# Changing a minibinder against a bacterial Hsp90 activator homologue

The target is a bacterial Activator of Hsp90 ATPase homologue 1/2-like C-terminal domain-containing protein.

Target sequence: MTMPITSVTKDPEKLSLTVVADFPVSQERLWAAWEDPRQLERFWGPPFAPATFTHHDFRTGGRAEYFLTGPNGEKWPNSWKFAAVNPIDFFEAEDGDGDDMPTSMTFTFETTATGSRMIHVTRFSSVEAMEKTIPGMEEGFRAAMPQLDALLEA

Starting binder: SIEENVAELVKGFDDPKLAVAVGTGVLFIAKRGIEAGKSREDALKEIVEFAKKSGADDKQLKATTKAFKKIFDEMLEQYLAQ

Structure prediction before any mutation:
Amino acid sequence: MTMPITSVTKDPEKLSLTVVADFPVSQERLWAAWEDPRQLERFWGPPFAPATFTHHDFRTGGRAEYFLTGPNGEKWPNSWKFAAVNPIDFFEAEDGDGDDMPTSMTFTFETTATGSRMIHVTRFSSVEAMEKTIPGMEEGFRAAMPQLDALLEA
Amino acid sequence: SIEENVAELVKGFDDPKLAVAVGTGVLFIAKRGIEAGKSREDALKEIVEFAKKSGADDKQLKATTKAFKKIFDEMLEQYLAQ
């Protein structure tokens, strides 16, 4: 089985979920897929509800706005605030409308011997928030990371 | 098609978060199970547990089970044809 995700760690003491994924491309190429909204929308949503990014100001203090299009054509809006963007290296996002479930997400990028690595950490406000959110979020990453892998192979 | 079966399943869910969770779970759990050589029965146990944890009610669980069987069988057929 070929899957970019190499580990998923749930830590109820730290109130966090950590997802690590490896890719056979440079750190710079991996970063570009997150920086470019036309690339990001090709992998960020599940295949049955694709994402469309309408705004993507990828800088510290910027915002992203997007929607998933459901199978009935309905639009499910979402937004991010970028708390920090350090090009090539990492970014931190929180919900653009002030939701605190999860409270924050970080994406850290590294070079590895065989390519690059994405390290995602989501933090939660409580164990209850973790129990409600992680099952769907984990499967979301398991759907998204192969789509990102396919994009990078193109 | 697999995509059509997932779309039909999630159309019956009013909650977008549940729809995304269950639809994504059906696709990934089937794929992971097939690649690991799991029987359909074992993969079914996994999706039922996942859907319950995600908040699916009994009606939604029945619909999920029905769709999963079709998706698993189609995905297995495609996998074996490679």
């Amino acid at each position: 089985m070929t899957m970019p995700i190499t580990s998923v760690t749930k830590d109820p003491e730290k109130l966090s979920l950590t997802v690590v994924a490896d890719f056979p491309v440079s750190q710079e190429r991996l970063w570009a897929a997150w920086e470019d909204p036309r690339q990001l929308e090709r992998f960020w949503g599940p295949p049955f509800a694709p994402a469309t990014f309408t705004h993507h100001d990828f800088r510290t203090g910027g915002r992203a706005e997007y929607f998933l299009t459901g199978p009935n054509g309905e639009k499910w809006p979402n937004s991010w605030k970028f708390a920090a963007v350090n090009p090539i290296d990492f970014f931190e996002a929180e919900d653009g409308d002030g939701d605190d479930m999860p409270t924050s997400m970080t994406f850290t990028f590294e070079t590895t011997a065989t390519g690059s690595r994405m390290i995602h950490v989501t933090r939660f406000s409580s164990v209850e928030a973790m129990e409600k959110t992680i099952p769907g979020m984990e499967e979301g990453f398991r759907a998204a990371m192969p789509q990102l892998d396919a994009l990078l192979e193109a | 098609s697999i995509e059509e079966n997932v779309a039909e399943l999630v159309k019956g869910f009013d909650d977008p978060k549940l729809a995304v969770a269950v639809g994504t779970g059906v696709l990934f759990i089937a794929k992971r199970g097939i690649e690991a050589g799991k029987s359909r029965e074992d993969a079914l146990k996994e999706i039922v547990e996942f859907a319950k944890k995600s908040g699916a009610d009994d009606k939604q669980l029945k619909a999920t089970t029905k769709a999963f069987k079709k998706i698993f069988d189609e995905m297995l057929e495609q996998y074996l044809a490679q």

All structures and binding outcomes here are computed predictions, with no experimental measurements behind them.

## Gly23Val

Gly23, in the binder's second helix, only grazes target Phe48. Would you keep Gly23Val or drop it?

Keep it; predicted binding improves greatly, and this design becomes the parent for further changes. Valine rests against Phe48, probably filling space that glycine leaves empty. Nearby, binder Ala7 gains a backbone hydrogen bond to target Asn72, and binder Val10 trades target Phe48 for Trp76.

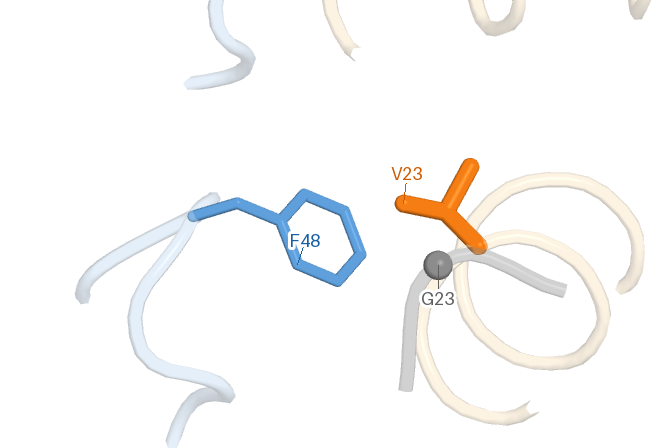
Gly23Val beside target Phe48, with the old residue gray, the new one orange and the target blue. In every panel, a dashed line is a polar contact in that particular model; only those that persist from model to model count as bonds in the text.

## Val20Asp

Binder Val20, in helix 2, lies against target Pro46 and Trp76. Does Val20Asp show enhanced affinity over the parent?

No, predicted affinity is sharply diminished, and the parent stays. No reliable bound arrangement emerges. The likely cause is the cost of burying a charge against nonpolar rings.

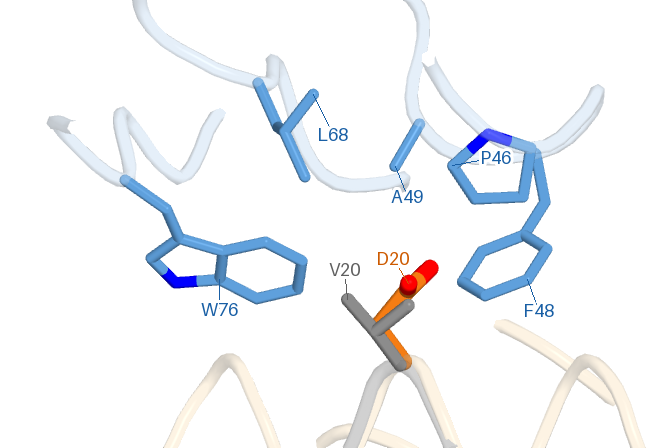
Val20Asp laid onto the parent's pose, near target Pro46, Phe48 and Trp76.

## Glu8Lys

Binder Glu8, in helix 1, makes no lasting contact with the target. Would swapping the parent for Glu8Lys improve the binder?

No, it is predicted to be a lateral move and is not carried forward. Lysine also stays clear of the target, which probably explains why reversing the charge matters so little.

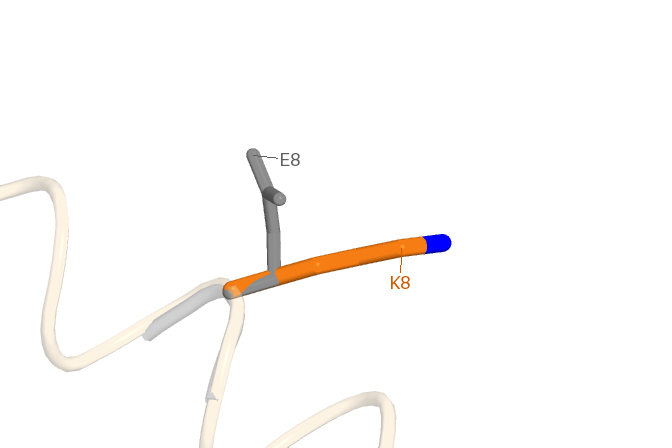
Glu8Lys, with no target residue close enough to draw.

## Val10Leu

Binder Val10, in helix 1, touches target Pro71 and Trp76. Is Val10Leu worth pursuing?

No, it is predicted to bind far worse. Leucine keeps both partners, while binder Lys11 loses target Asn72 and binder Leu27 gains target Phe48. Leucine's shape may fit poorly, but these contacts do not explain so large a loss.

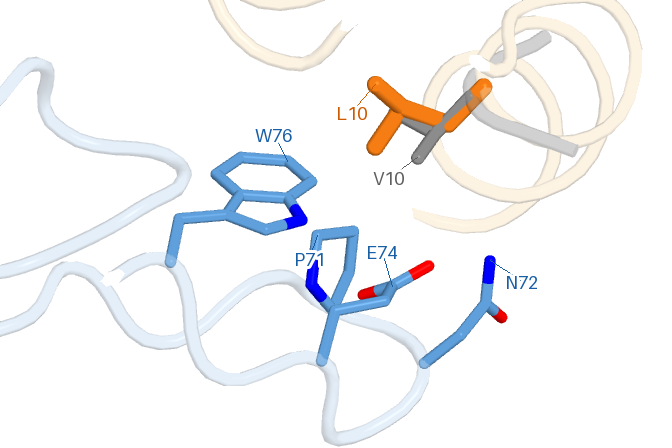
Val10Leu among target Pro71, Asn72, Glu74 and Trp76.

## Phe50Leu

Binder Phe50, in helix 3, leans on target Pro135 and Glu139. Is it true or false that Phe50Leu strengthens binding?

True, modelled binding improves, and this design is the new parent. Leucine keeps only Pro135, but binder Val10 and Leu27 now meet target Phe48, and binder Ala19 meets target Trp76. The smaller side chain may let the neighboring helices settle closer to the target.

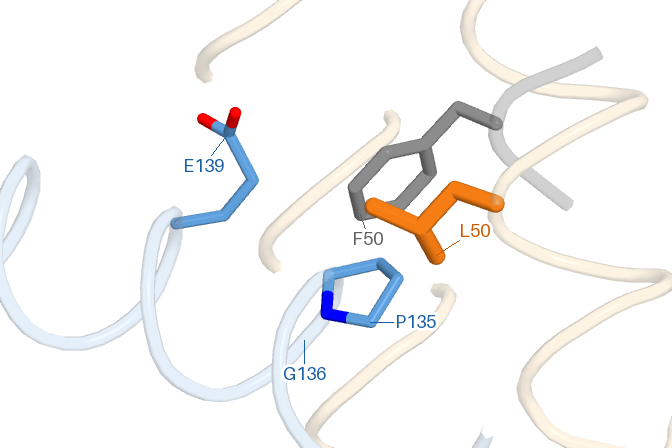
Phe50Leu beside target Pro135, Gly136 and Glu139.

## Phe28Met + Lys70Leu

Binder Phe28, in helix 2, touches target Pro47 and Ala143, while binder Lys70, in helix 4, has no stable target partner. With Phe28Met + Lys70Leu, does the binder hold on any differently?

Yes, it is predicted to hold on much better, and both changes enter the parent. Met28 lies along target Glu139, Arg142 and Ala143, while Leu70 stays off the interface. Flexible methionine may follow this target helix better than a rigid ring, though neither change can be credited alone.

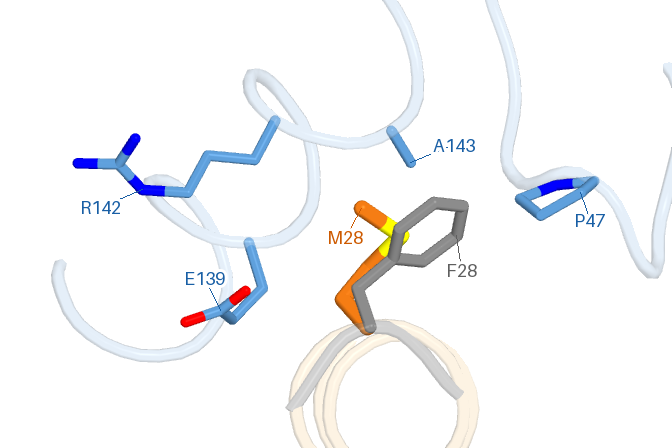
Phe28Met with target Pro47, Glu139, Arg142 and Ala143.

## Pro16Ile + Arg32Asp

In binder helix 2, Pro16 touches target Trp76, and Arg32 forms a salt bridge with target Glu139 while sitting near the target's like-charged Arg142. Would you keep Pro16Ile + Arg32Asp or drop it?

Drop it; computed binding suffers badly. Ile16 reaches target Leu68 as well as Trp76, and Asp32 pairs with Arg142 instead of Glu139. However, binder Val20 loses Trp76 and binder Met28 loses Glu139. Those losses may outweigh the gains, but the blame cannot be divided between the changes.

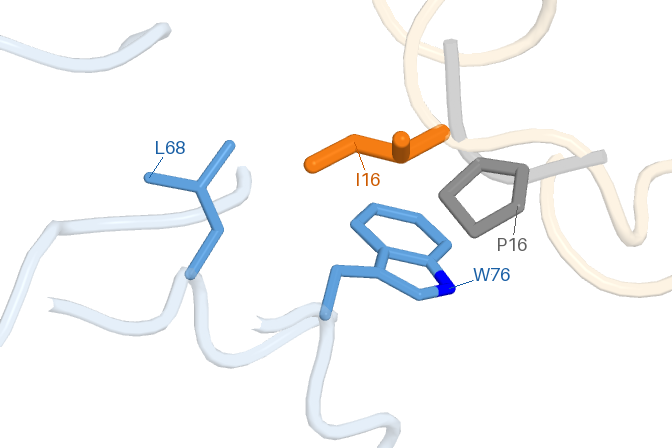
Pro16Ile beside target Leu68 and Trp76.

## Lys11Ser

Binder Lys11, in helix 1, rests on target Asn72. Does Lys11Ser show enhanced affinity over the parent?

No, predicted affinity is comparable, so lysine stays. The shorter serine only brushes Asn72, suggesting that this side-chain contact contributes little.

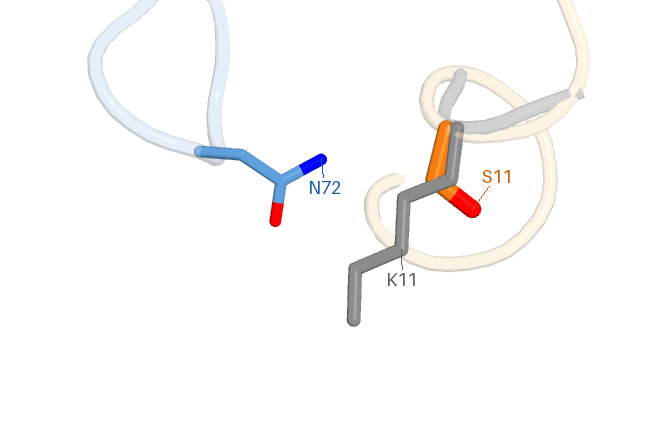
Lys11Ser next to target Asn72.

## Gly12Ala + Met28Asn

Binder Gly12, in helix 1, has no regular target contact, while binder Met28 spans target Glu139, Arg142 and Ala143. Would replacing the parent with Gly12Ala + Met28Asn improve binding?

No, the prediction is a sideways step, and the parent stays. Ala12 remains off the interface, and Asn28 hydrogen-bonds to Glu139, including its backbone. These bonds may compensate for lost packing, although the effect of Asn28 is not isolated.

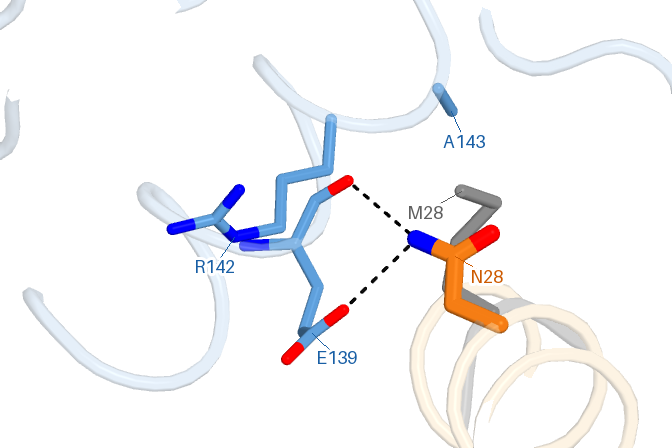
Met28Asn with target Glu139, Arg142 and Ala143.

## Val10Tyr

Binder Val10 now sits against target Phe48, Pro71 and Trp76. Is Val10Tyr worth pursuing?

Not for binding, which is predicted to be about unchanged. Tyrosine keeps Phe48 and Pro71 and exchanges Trp76 for target Gly70 and Glu74. Binder Lys17 gives up its salt bridge to target Asp99 and meets Trp76. Gains and losses plausibly cancel, and bulk alone seems not to explain leucine's poor showing here.

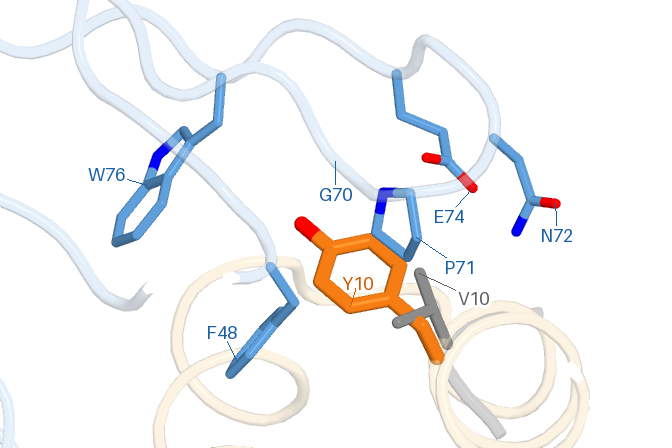
Val10Tyr among target Phe48, Gly70, Pro71, Glu74 and Trp76.

## Ala21Leu

Binder Ala21, in helix 2, just skims target Gly136. Is it true or false that Ala21Leu strengthens binding?

False; predicted binding weakens, and alanine stays. Leucine presses on Gly136, but binder Ala19 loses target Trp76 and binder Lys53 loses target Pro135. The extra bulk may prop the surfaces apart.

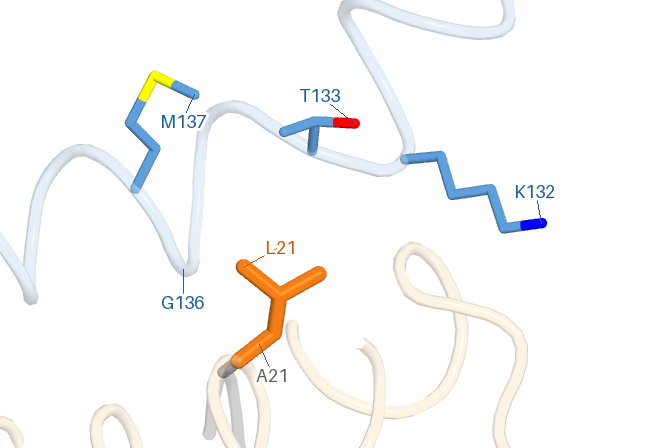
Ala21Leu facing target Lys132, Thr133, Gly136 and Met137.

## Ala7Leu

Binder Ala7, in helix 1, nestles against target Pro71 and makes a backbone hydrogen bond to target Asn72. If we swap in Ala7Leu, does the binder hold on any differently?

Yes, it is predicted to lose much of its hold, and the change is dropped. The binder can no longer be placed with confidence. Leucine is probably too large for such a close approach to this target loop.

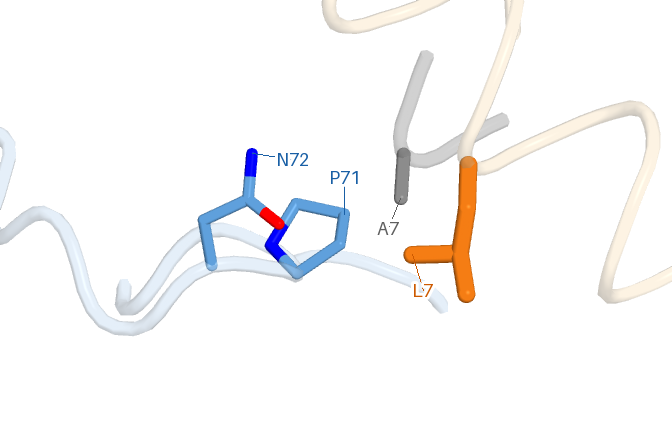
Ala7Leu beside target Pro71 and Asn72.

## Met28Ile

Binder Met28 contacts target Glu139, Arg142 and Ala143. Would you keep Met28Ile or drop it?

Drop it; modelled binding suffers greatly. Isoleucine retains Arg142 and Ala143 but misses Glu139, which methionine and asparagine both engage. Branching next to the backbone may prevent it from taking a suitable shape.

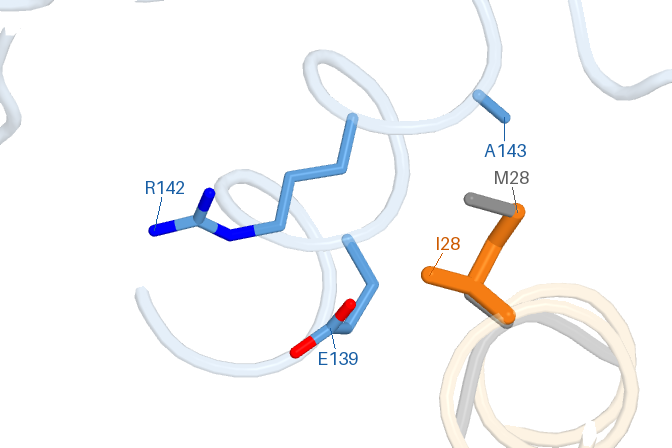
Met28Ile with target Glu139, Arg142 and Ala143.

## Ala7Tyr + Val10Asp

Binder Ala7 meets target Pro71 and Asn72, and binder Val10 meets target Phe48, Pro71 and Trp76. Does Ala7Tyr + Val10Asp show enhanced affinity over the parent?

No, expected affinity is greatly diminished, and the parent stays. No dependable complex is predicted. Crowding at position 7, a buried charge at position 10, or both could be responsible.

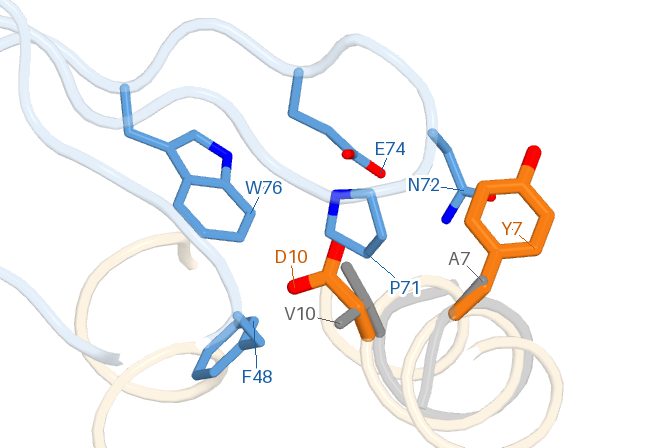
Ala7Tyr + Val10Asp laid onto the parent's pose, near target Phe48, Pro71, Asn72 and Trp76.

## Ser54Asn

Binder Ser54, in helix 3, makes glancing contact with target Lys132. Would swapping the parent for Ser54Asn improve binding?

No, it is a predicted setback, so serine stays. Asparagine only grazes target Lys132 and Gly136, and these faint contacts leave the decline unexplained.

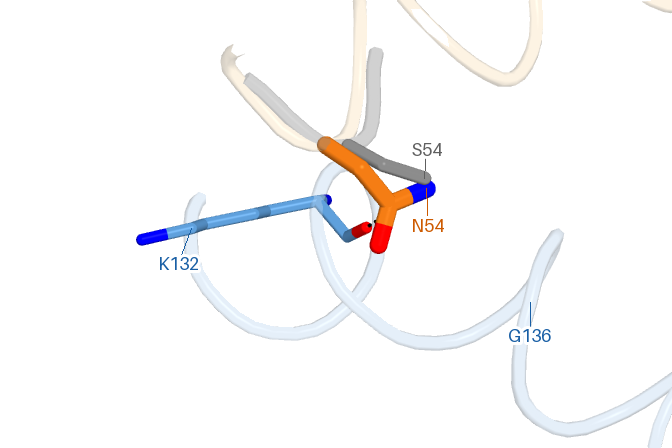
Ser54Asn near target Lys132 and Gly136.

## Met28Lys

Binder Met28 lies across the target's acidic Glu139, basic Arg142 and small Ala143. Is Met28Lys worth pursuing?

No, it is expected to bind far worse. Lysine forms a salt bridge with Glu139 but brings its positive charge close to Arg142. Binder Arg32 loses its own bridge to Glu139, and binder Val10 and Lys53 lose target Phe48 and Pro135, respectively. The new ion pair seems merely to replace an existing one while adding repulsion.

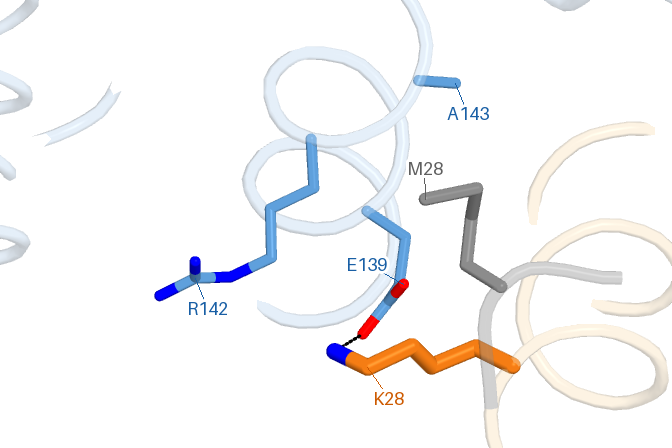
Met28Lys with target Glu139, Arg142 and Ala143.

## Which design comes out best?

The best design carries Gly23Val + Phe28Met + Phe50Leu + Lys70Leu. It is predicted to bind far better than the starting binder, with a confidently modelled interface.

Final sequence: SIEENVAELVKGFDDPKLAVAVVTGVLMIAKRGIEAGKSREDALKEIVELAKKSGADDKQLKATTKAFKLIFDEMLEQYLAQ

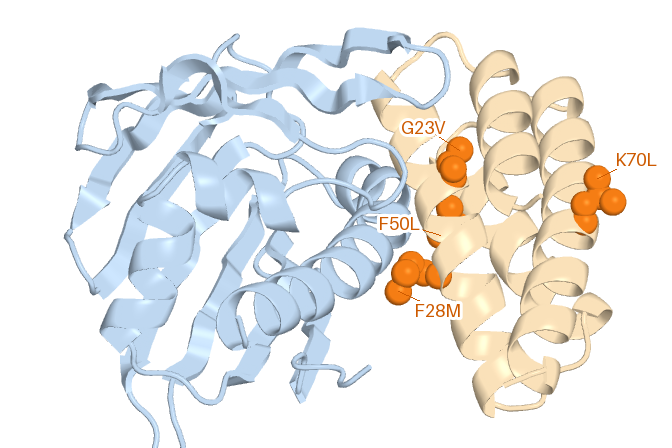
The final complex, with the target pale blue, the binder pale orange and the side chains that differ from the start as orange spheres.

## What does this target want from a binder?

The predictions favor a closely fitted nonpolar surface over target Phe48, Pro71 and Trp76, centered on binder positions 7, 10, 20 and 23 and supported by binder Val6, Pro16, Ala19 and Leu27. Valine suits positions 20 and 23. Position 10 accepts valine or tyrosine but not leucine. Position 7 favors small alanine, with its backbone hydrogen bond to target Asn72.

Along the target helix from Pro135 to Ala143, they favor leucine over phenylalanine at binder position 50, and small residues at 21 and 54. Binder position 28 does best with an uncharged side chain that engages target Glu139, as methionine does by packing and asparagine apparently does by hydrogen bonding. The changes tried at binder positions 8 and 11 matter little.

The predictions argue against aspartate at binder position 20, added bulk at 7 or 21, and isoleucine or lysine at 28. They also caution against trusting a new contact or salt bridge without checking what it displaces.